Side-chain requirements of a minibinder against shikimate kinase

The target, an actinomycete shikimate kinase, presents a surface on which greasy and charged groups lie close together. Exposed leucines, isoleucines and phenylalanines are interspersed with acids and arginines, on both helices and loops. A binder must cover the nonpolar groups without stranding the charges away from water or a suitable partner.

Target sequence: MSPRVVLVGPPGAGKSSVGRRVAAHLGMRLRDTDTDIERLAGKAITEIFIDDGEPAFRQMEREAVSAALAEHDGVLSLGGGAVGDAGIRAELGRHHVVFLDVGLADAVSRVGLNKDRPLLLDSPRAQLKRLLDERRPLYEEVATVTVVTSGRSIDEVAQEVIAHV

Starting binder, 89 residues: MDKEKKEELKELLKILKEKGYLLSEDSDDEKILKFFETAYEAGFSLKVIELAIKAQSIMFGDQGIIYTEEEYIELLKMAKKKVEEEEKR

The predicted pose of the binder on its target:
């Protein structure tokens, strides 16, 4: 089996919201690899990192993505950092991948930067901008199609994704 | 907190910025150092602070999770427990 569509994009791109709308339209299910990782480990990703470290988390992520690409025939959503792994990028080359391209302002709003004064994010907008700039080439590398999400409703974005499925 | 420990915290800040775990602009270094000093005085070692910052950076970059103050304190406590268990083996 193979996913009908794989959604990639940074935090705030709307992968879950758009993914649910696309899955509902197609009569299919949304699968999220971060949820898979937490289910398999029996604990939150934060706990995995603290307990086992980043290399262990990234290995679990690679395994979860590989398994989902082989098993799932619906909509698949990847974590925002999954494209950092070259093996994941190589596997995605054989799949239909949609990059949900969000602008900085919309990404800021959607990740909830309305929380008062996070202790370590003294410039959360700047951090998100650097994250987006660093990862954009990787999202573009794996994308079959790029769908711009800024200034558009979830329904509008979902309809464009559906048109490319 | 003595002068030597303050210099160690400055070096930690420098290393974390160089490795991309802290992306703060120059105007906020004093704020970050004050947080490090406060966390250290509250009983969180440099190793604990480093582990918590790395974990926060990954969760932000992968899931866009931004910790509230309460959630970040819990992250520091989790990191402290892990570090203390490793040191007591």
């Amino acid at each position: 089996m193979s996913p009908r569509v794989v959604l990639v994009g940074p935090p705030g791109a709307g992968k879950s919201s758009v993914g649910r709308r696309v899955a509902a339209h197609l009569g299919m299910r949304l699968r999220d690899t971060d949820t898979d990782i937490e289910r398999l480990a029996g604990k939150a990703i934060t706990e995995i990192f603290i307990d086992d470290g980043e290399p262990a988390f990234r290995q679990m992520e690679r395994e979860a993505v590989s398994a989902a690409l082989a098993e799932h025939d619906g909509v698949l959503s990847l974590g925002g950092g999954a494209v950092g792994d070259a093996g994941i990028r190589a596997e995605l080359g054989r799949h239909h991948v949609v990059f949900l391209d969000v602008g900085l302002a919309d990404a800021v709003s959607r990740v909830g930067l309305n929380k008062d004064r996070p202790l370590l994010l003294d410039s959360p907008r700047a951090q998100l901008k650097r994250l987006l700039d660093e990862r954009r080439p990787l999202y573009e590398e794996v994308a079959t199609v790029t769908v711009v999400t800024s200034g558009r409703s979830i329904d509008e974005v979902a309809q464009e994704v559906i048109a490319h499925v | 907190m003595d002068k030597e420990k303050k210099e160690e915290l400055k070096e930690l800040l420098k290393i974390l910025k160089e490795k991309g775990y802290l992306l703060s602009e120059d105007s906020d270094d004093e704020k970050i150092l004050k947080f490090f000093e406060t966390a250290y005085e509250a009983g969180f070692s440099l190793k604990v602070i480093e582990l918590a910052i790395k974990a926060q950076s990954i969760m932000f970059g992968d899931q866009g999770i931004i910790y509230t103050e309460e959630e970040y304190i819990e992250l520091l406590k989790m990191a402290k427990k892990k570090v203390e268990e490793e040191e007591k083996r």

None of these binders has been made or assayed, so every structure and binding effect is a computed prediction. Each mutant is built on, and compared with, the best design so far, here called the incumbent.

(1) The binder change Asp26→Glu is predicted to boost binding, and the mutant becomes the incumbent. Neither acid makes steady contact with the target from this position in helix 2. Nearby, binder Asp28 no longer sits close to the like charge of target Asp122, while binder Leu23 and Lys31 gain hydrogen bonds to target Asp122 and Leu120, respectively. The benefit is probably indirect, through a better fit against this target loop.

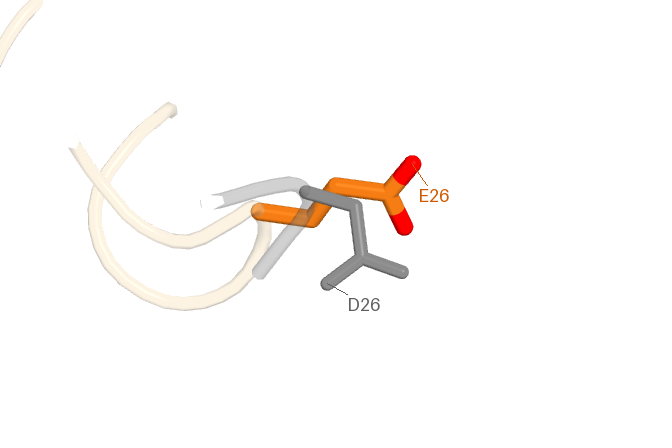
Binder Asp26→Glu, with the old side chain gray and the new one orange; target residues are blue in the close-ups, but none is near enough to appear here. Throughout, dashed lines are the polar contacts of just the one model drawn; the description keeps to bonds found in a majority of the models.

(2) Ile66→Val, in a binder loop, leaves predicted affinity about level and is not kept. Isoleucine rests against target Val111, Pro118, Leu120 and Pro124. The shorter valine retains only Pro118 of these, but meets Gly112 and makes a backbone hydrogen bond to Lys115, which may offset the loss.

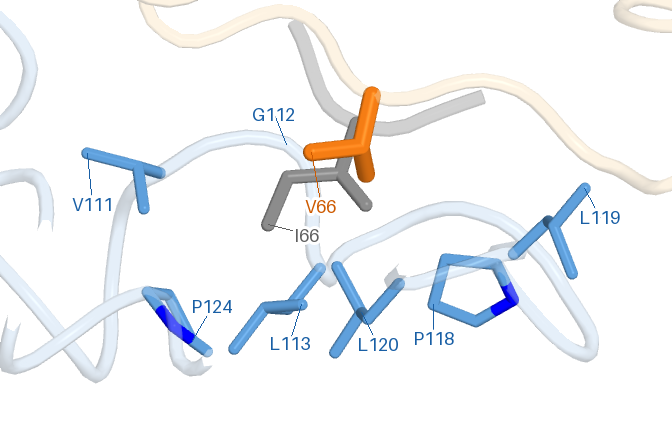
Binder Ile66→Val among target Val111, Gly112, Pro118, Leu120 and Pro124.

(3) With Ile53→Val, Ile58→Leu and Phe60→Leu, all in binder helix 3, predicted affinity rises, and all three are carried forward. Position 53 still only grazes target Leu121, and position 58 still lies against target Phe49 and Glu54. Leu60 keeps target Gln127 and Leu128 but gives up the ring's contacts with Val111, Pro124 and Leu131. The contacts do not explain the gain, and no single change can be credited.

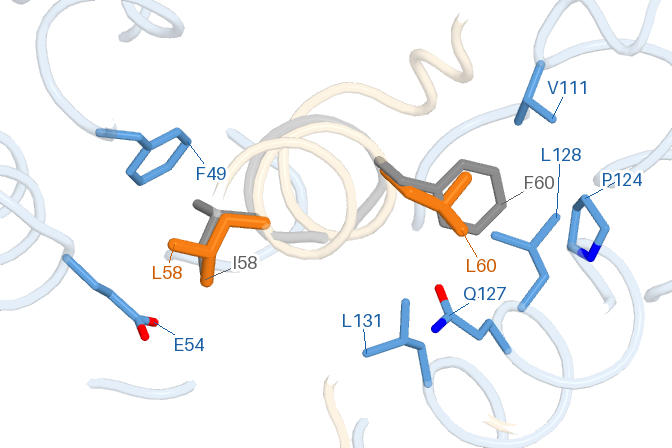
Binder Phe60→Leu and Ile58→Leu, with target Phe49, Glu54, Gln127 and Leu128.

(4) Ala55→Val with Glu69→Leu is predicted to strengthen binding, giving a new incumbent. In binder helix 3, alanine reaches only target Ile50, whereas valine also covers Phe49. In helix 4, Glu69 lay against target Leu120, while Leu69 merely brushes Arg117 and Leu119. Binder Asp62 also gains a salt bridge to target Arg135. Fuller coverage of the nonpolar patch is a plausible cause, although the two changes are not separated.

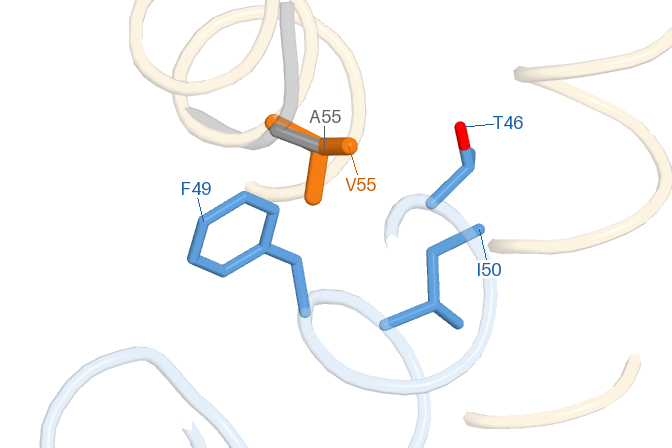
Binder Ala55→Val beside target Thr46, Phe49 and Ile50.

(5) Asp62→Trp has no appreciable effect on predicted binding, so aspartate stays. At the end of binder helix 3, it forms salt bridges with target Arg58 and Arg135, but lies near the like-charged Glu61. Tryptophan instead contacts target Phe57, Arg58, Gly79 and Gly81, and both touches and hydrogen-bonds to Glu61. Broader packing and relief of repulsion seem to balance the lost ion pairs.

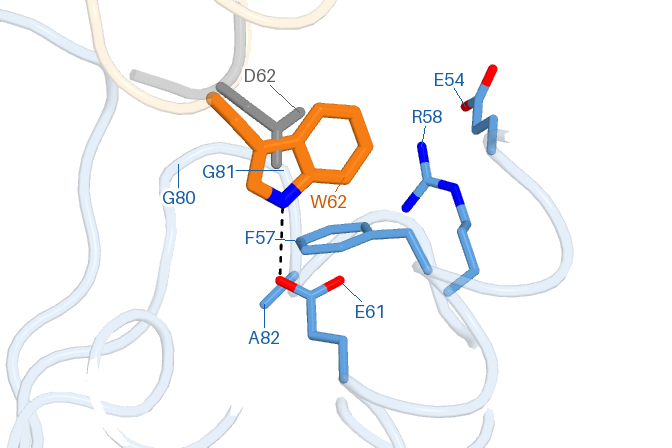
Binder Asp62→Trp among target Phe57, Arg58, Glu61 and Gly81.

(6) Predicted affinity is essentially unchanged by Ile66→Thr, and the incumbent stands. The binder loses its contact with target Val111 and gains the backbone hydrogen bond to Lys115 already seen with valine. This loop position apparently tolerates β-branched residues, whether polar or not.

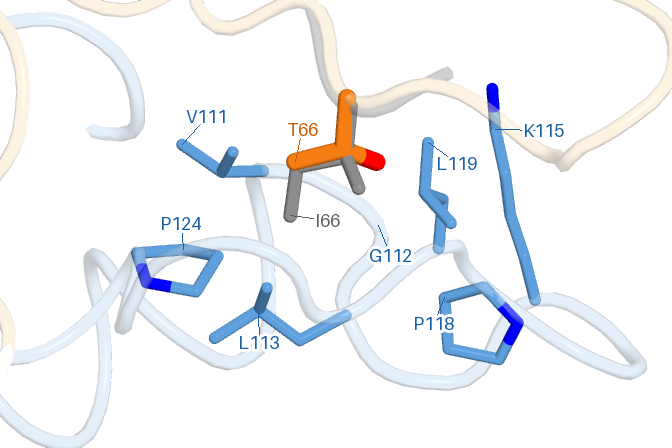
Binder Ile66→Thr near target Val111, Lys115 and Pro118.

(7) Gly20→Gln, Thr68→Met and Ala79→Tyr together are predicted to diminish binding sharply, and are discarded. The mutant cannot be placed reliably on the target. In the incumbent, loop residue Gly20 makes a backbone hydrogen bond to target Arg130, Thr68 skims the target loop around Pro118, and Ala79 in helix 4 grazes target Ile50. Each replacement is larger, so crowding is possible, as is backbone strain from losing glycine.

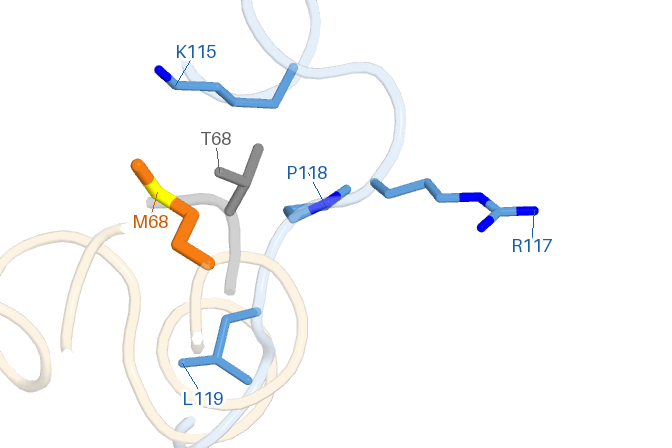
Binder Thr68→Met, overlaid on the incumbent's pose, with target Lys115, Arg117, Pro118 and Leu119.

(8) Lys19→Asn makes little difference to predicted binding and is not retained. Neither residue, in binder helix 1, steadily engages the target, so the positive charge here appears dispensable.

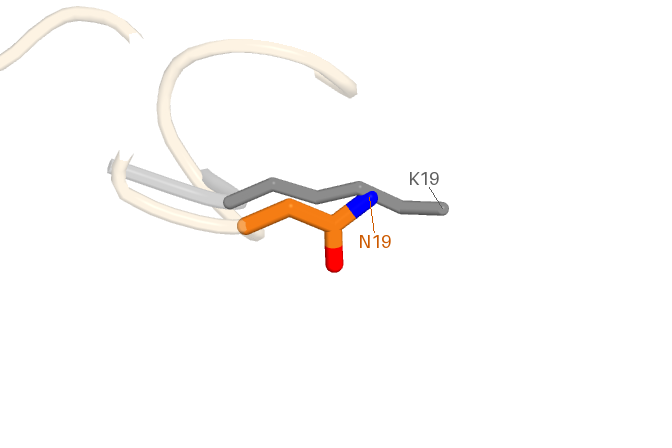
Binder Lys19→Asn, with no target residue close enough to be drawn.

(9) Predicted affinity falls with Leu58→Tyr and Met78→Glu, and both are dropped. Tyrosine preserves the contacts with target Phe49 and Glu54. In binder helix 4, methionine lies across target Glu47 and Ile50, whereas glutamate scarcely reaches Ile50. Exchanging a nonpolar chain for a carboxylate near the target's acids is a likely cost, though the tyrosine may also contribute.

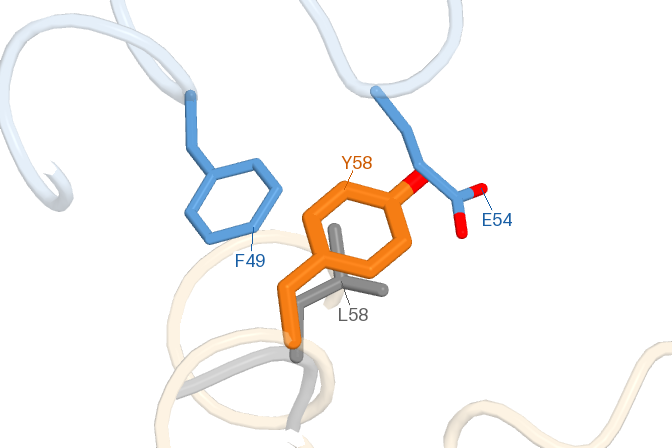
Binder Leu58→Tyr beside target Phe49 and Glu54.

(10) Thr68→Val is predicted to weaken binding, so threonine remains. This binder loop residue lightly touches target Lys115, Arg117, Pro118 and Leu119, and valine keeps only faint contact with Arg117 and Leu119. Binder Asp62 also loses its salt bridge to target Arg135, and binder Ile66 leaves target Val111. Because the two side chains are similar in shape, the hydroxyl probably matters, perhaps by suiting the basic surroundings or steadying the loop.

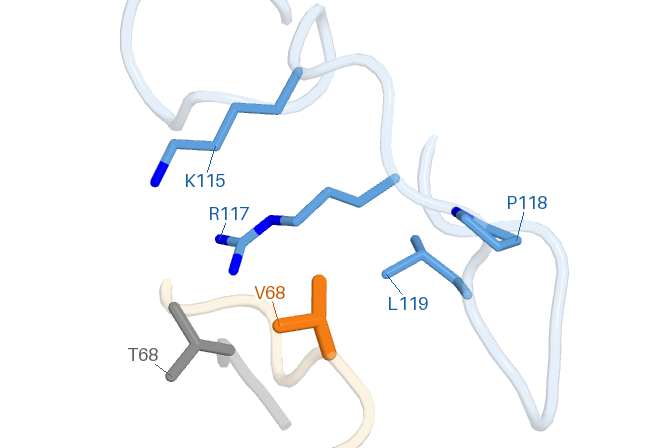
Binder Thr68→Val near target Lys115, Arg117, Pro118 and Leu119.

(11) The combination of Phe35→Ile, Leu58→Ala and Met78→Arg is predicted to diminish binding and is set aside. In binder helix 2, phenylalanine spans target Leu119 and Leu121, but isoleucine meets only Leu120. Ala58 keeps target Phe49 and loses Glu54. Arg78 retains methionine's contacts and adds salt bridges to target Glu47 and Asp51. Whatever these contribute, it seems too little to repay the reduced packing and the loss of the bridge between binder Asp62 and target Arg135.

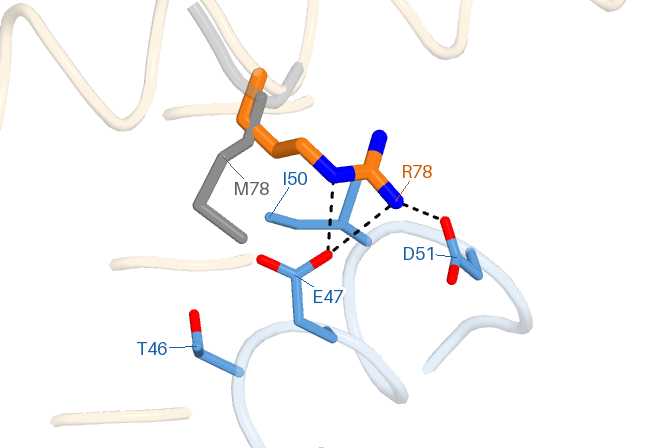
Binder Met78→Arg with target Thr46, Glu47, Ile50 and Asp51.

(12) Under Ile32→Val and Tyr72→Gln, predicted affinity falls, and the incumbent is kept. Binder Ile32 in helix 2 and Tyr72 in helix 4 both contact target Leu121, and neither replacement does. Valine shifts to target Asp122, while glutamine lies along Pro118, Leu119 and Leu120 and hydrogen-bonds to the backbone of those leucines. These polar contacts may be a poor exchange for nonpolar enclosure of Leu121.

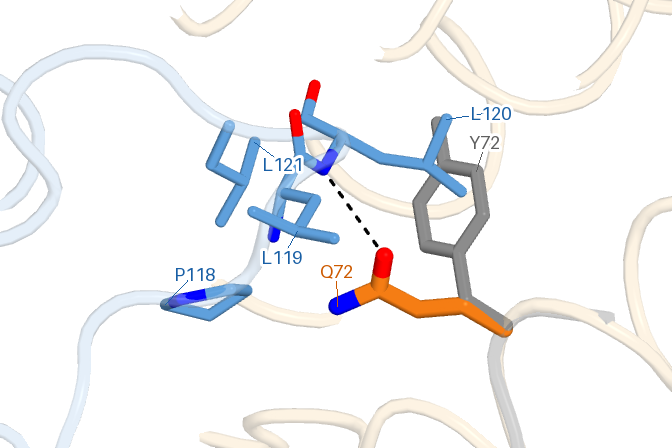
Binder Tyr72→Gln against target Pro118, Leu119, Leu120 and Leu121.

(13) Leu23→Ile with Leu58→Glu is predicted to weaken binding severely, and neither is kept. No dependable bound arrangement emerges. In the incumbent, loop residue Leu23 rests on target Ala126, Gln127 and Arg130 and makes a backbone hydrogen bond to Asp122, a fit that β-branching might disturb. Glu58 would put a negative charge against target Phe49 and Glu54. Either change could be responsible.

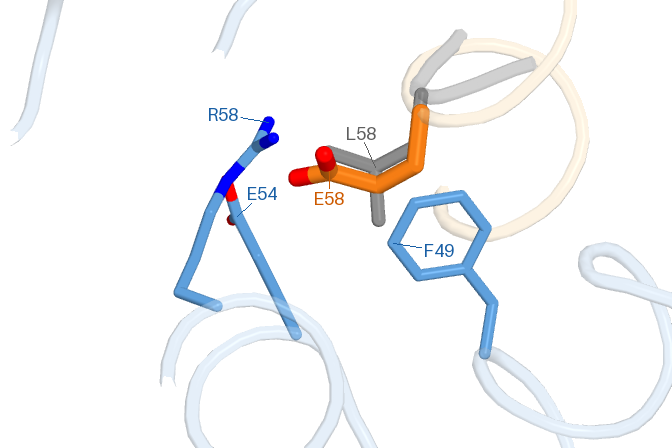
Binder Leu58→Glu, overlaid on the incumbent's pose, with target Phe49, Glu54 and Arg58.

(14) Predicted affinity falls steeply with Val55→Phe and Met59→Phe, which are rejected. The mutant's position on the target is uncertain. In the incumbent's helix 3, Val55 covers target Phe49 and Ile50, and Met59 fits against target Ile45, Thr46 and Phe49. Two rigid rings on neighboring turns may be too bulky for this patch, despite their nonpolar character.

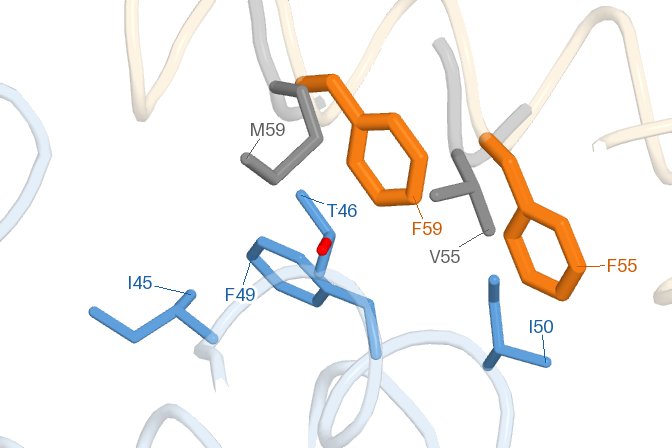
Binder Val55→Phe and Met59→Phe with target Ile45, Thr46, Phe49 and Ile50.

(15) Phe35→Arg is predicted to diminish binding and is not adopted. Arginine contacts target Leu120 and hydrogen-bonds to its backbone, but abandons Leu119 and Leu121. Binder Ile32, Leu23 and Tyr67 also lose interactions with this target loop. Since isoleucine at position 35 likewise missed those leucines, the broad aromatic face seems to be what holds them.

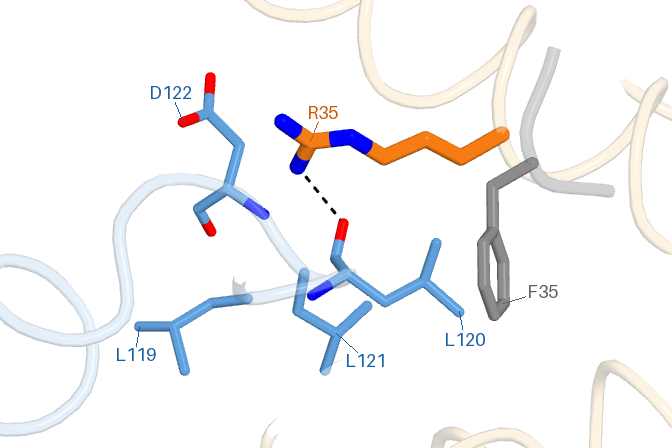
Binder Phe35→Arg beside target Leu119, Leu120, Leu121 and Asp122.

(16) Ser57→Ala leaves predicted binding much as it was, and the incumbent stays. Serine, in binder helix 3, only brushes target Gln127, and alanine makes no lasting contact. The hydroxyl appears to contribute little.

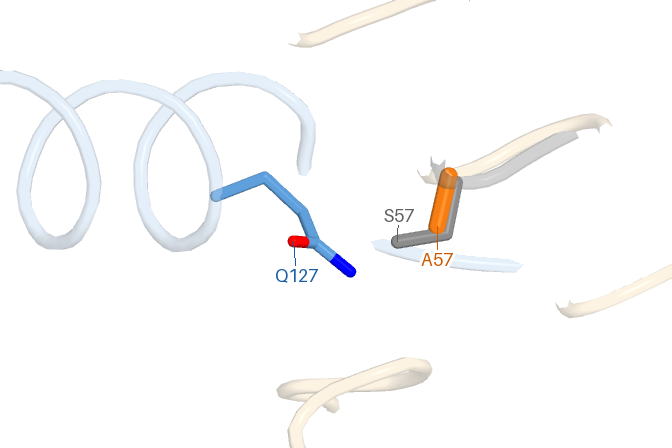
Binder Ser57→Ala near target Gln127.

The best design overall is mutant 4, which carries Asp26→Glu, Ile53→Val, Ala55→Val, Ile58→Leu, Phe60→Leu and Glu69→Leu. It is predicted to bind far more strongly than the starting design, and its interface is modelled with confidence.

Final binder: MDKEKKEELKELLKILKEKGYLLSEESDDEKILKFFETAYEAGFSLKVIELAVKVQSLMLGDQGIIYTLEEYIELLKMAKKKVEEEEKR

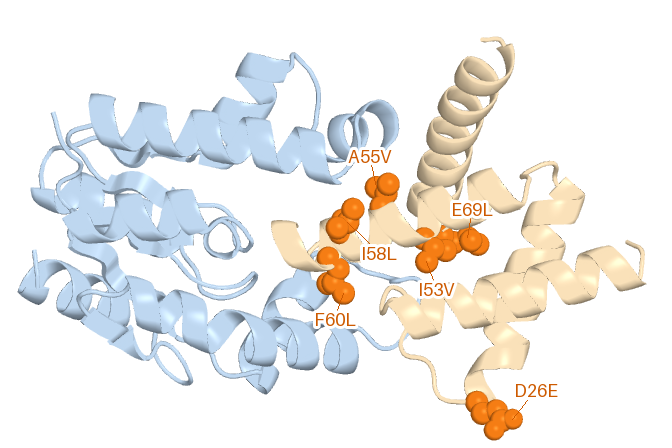
The final complex, with the target pale blue, the binder pale orange and side chains that differ from the start shown as orange spheres.

The predictions favor nonpolar cover for two main target patches. The helical patch around Ile45, Phe49 and Ile50 takes moderately sized side chains, supplied by binder Val55, Leu58, Met59, Leu75 and Met78. The target loop bearing Leu119 and Leu121 takes binder Ile32 and the aromatic Phe35 and Tyr72. Binder Leu23 and Leu60 add aliphatic contacts around target Gln127. Several of these preferences rest on combined changes and are therefore tentative.

Among polar features, the predictions favor threonine at binder position 68. The best design also retains backbone hydrogen bonds from binder Gly20, Leu23 and Tyr67, and the pairing of binder Asp62 with target Arg58 and Arg135, although tryptophan serves about as well there. Binder positions 19, 57 and 66 tolerate the changes tried. The models argue against paired aromatic rings at binder positions 55 and 59, acids at 58 or 78 facing the target's own acids, and trading packing on the leucine-rich loop for hydrogen bonds.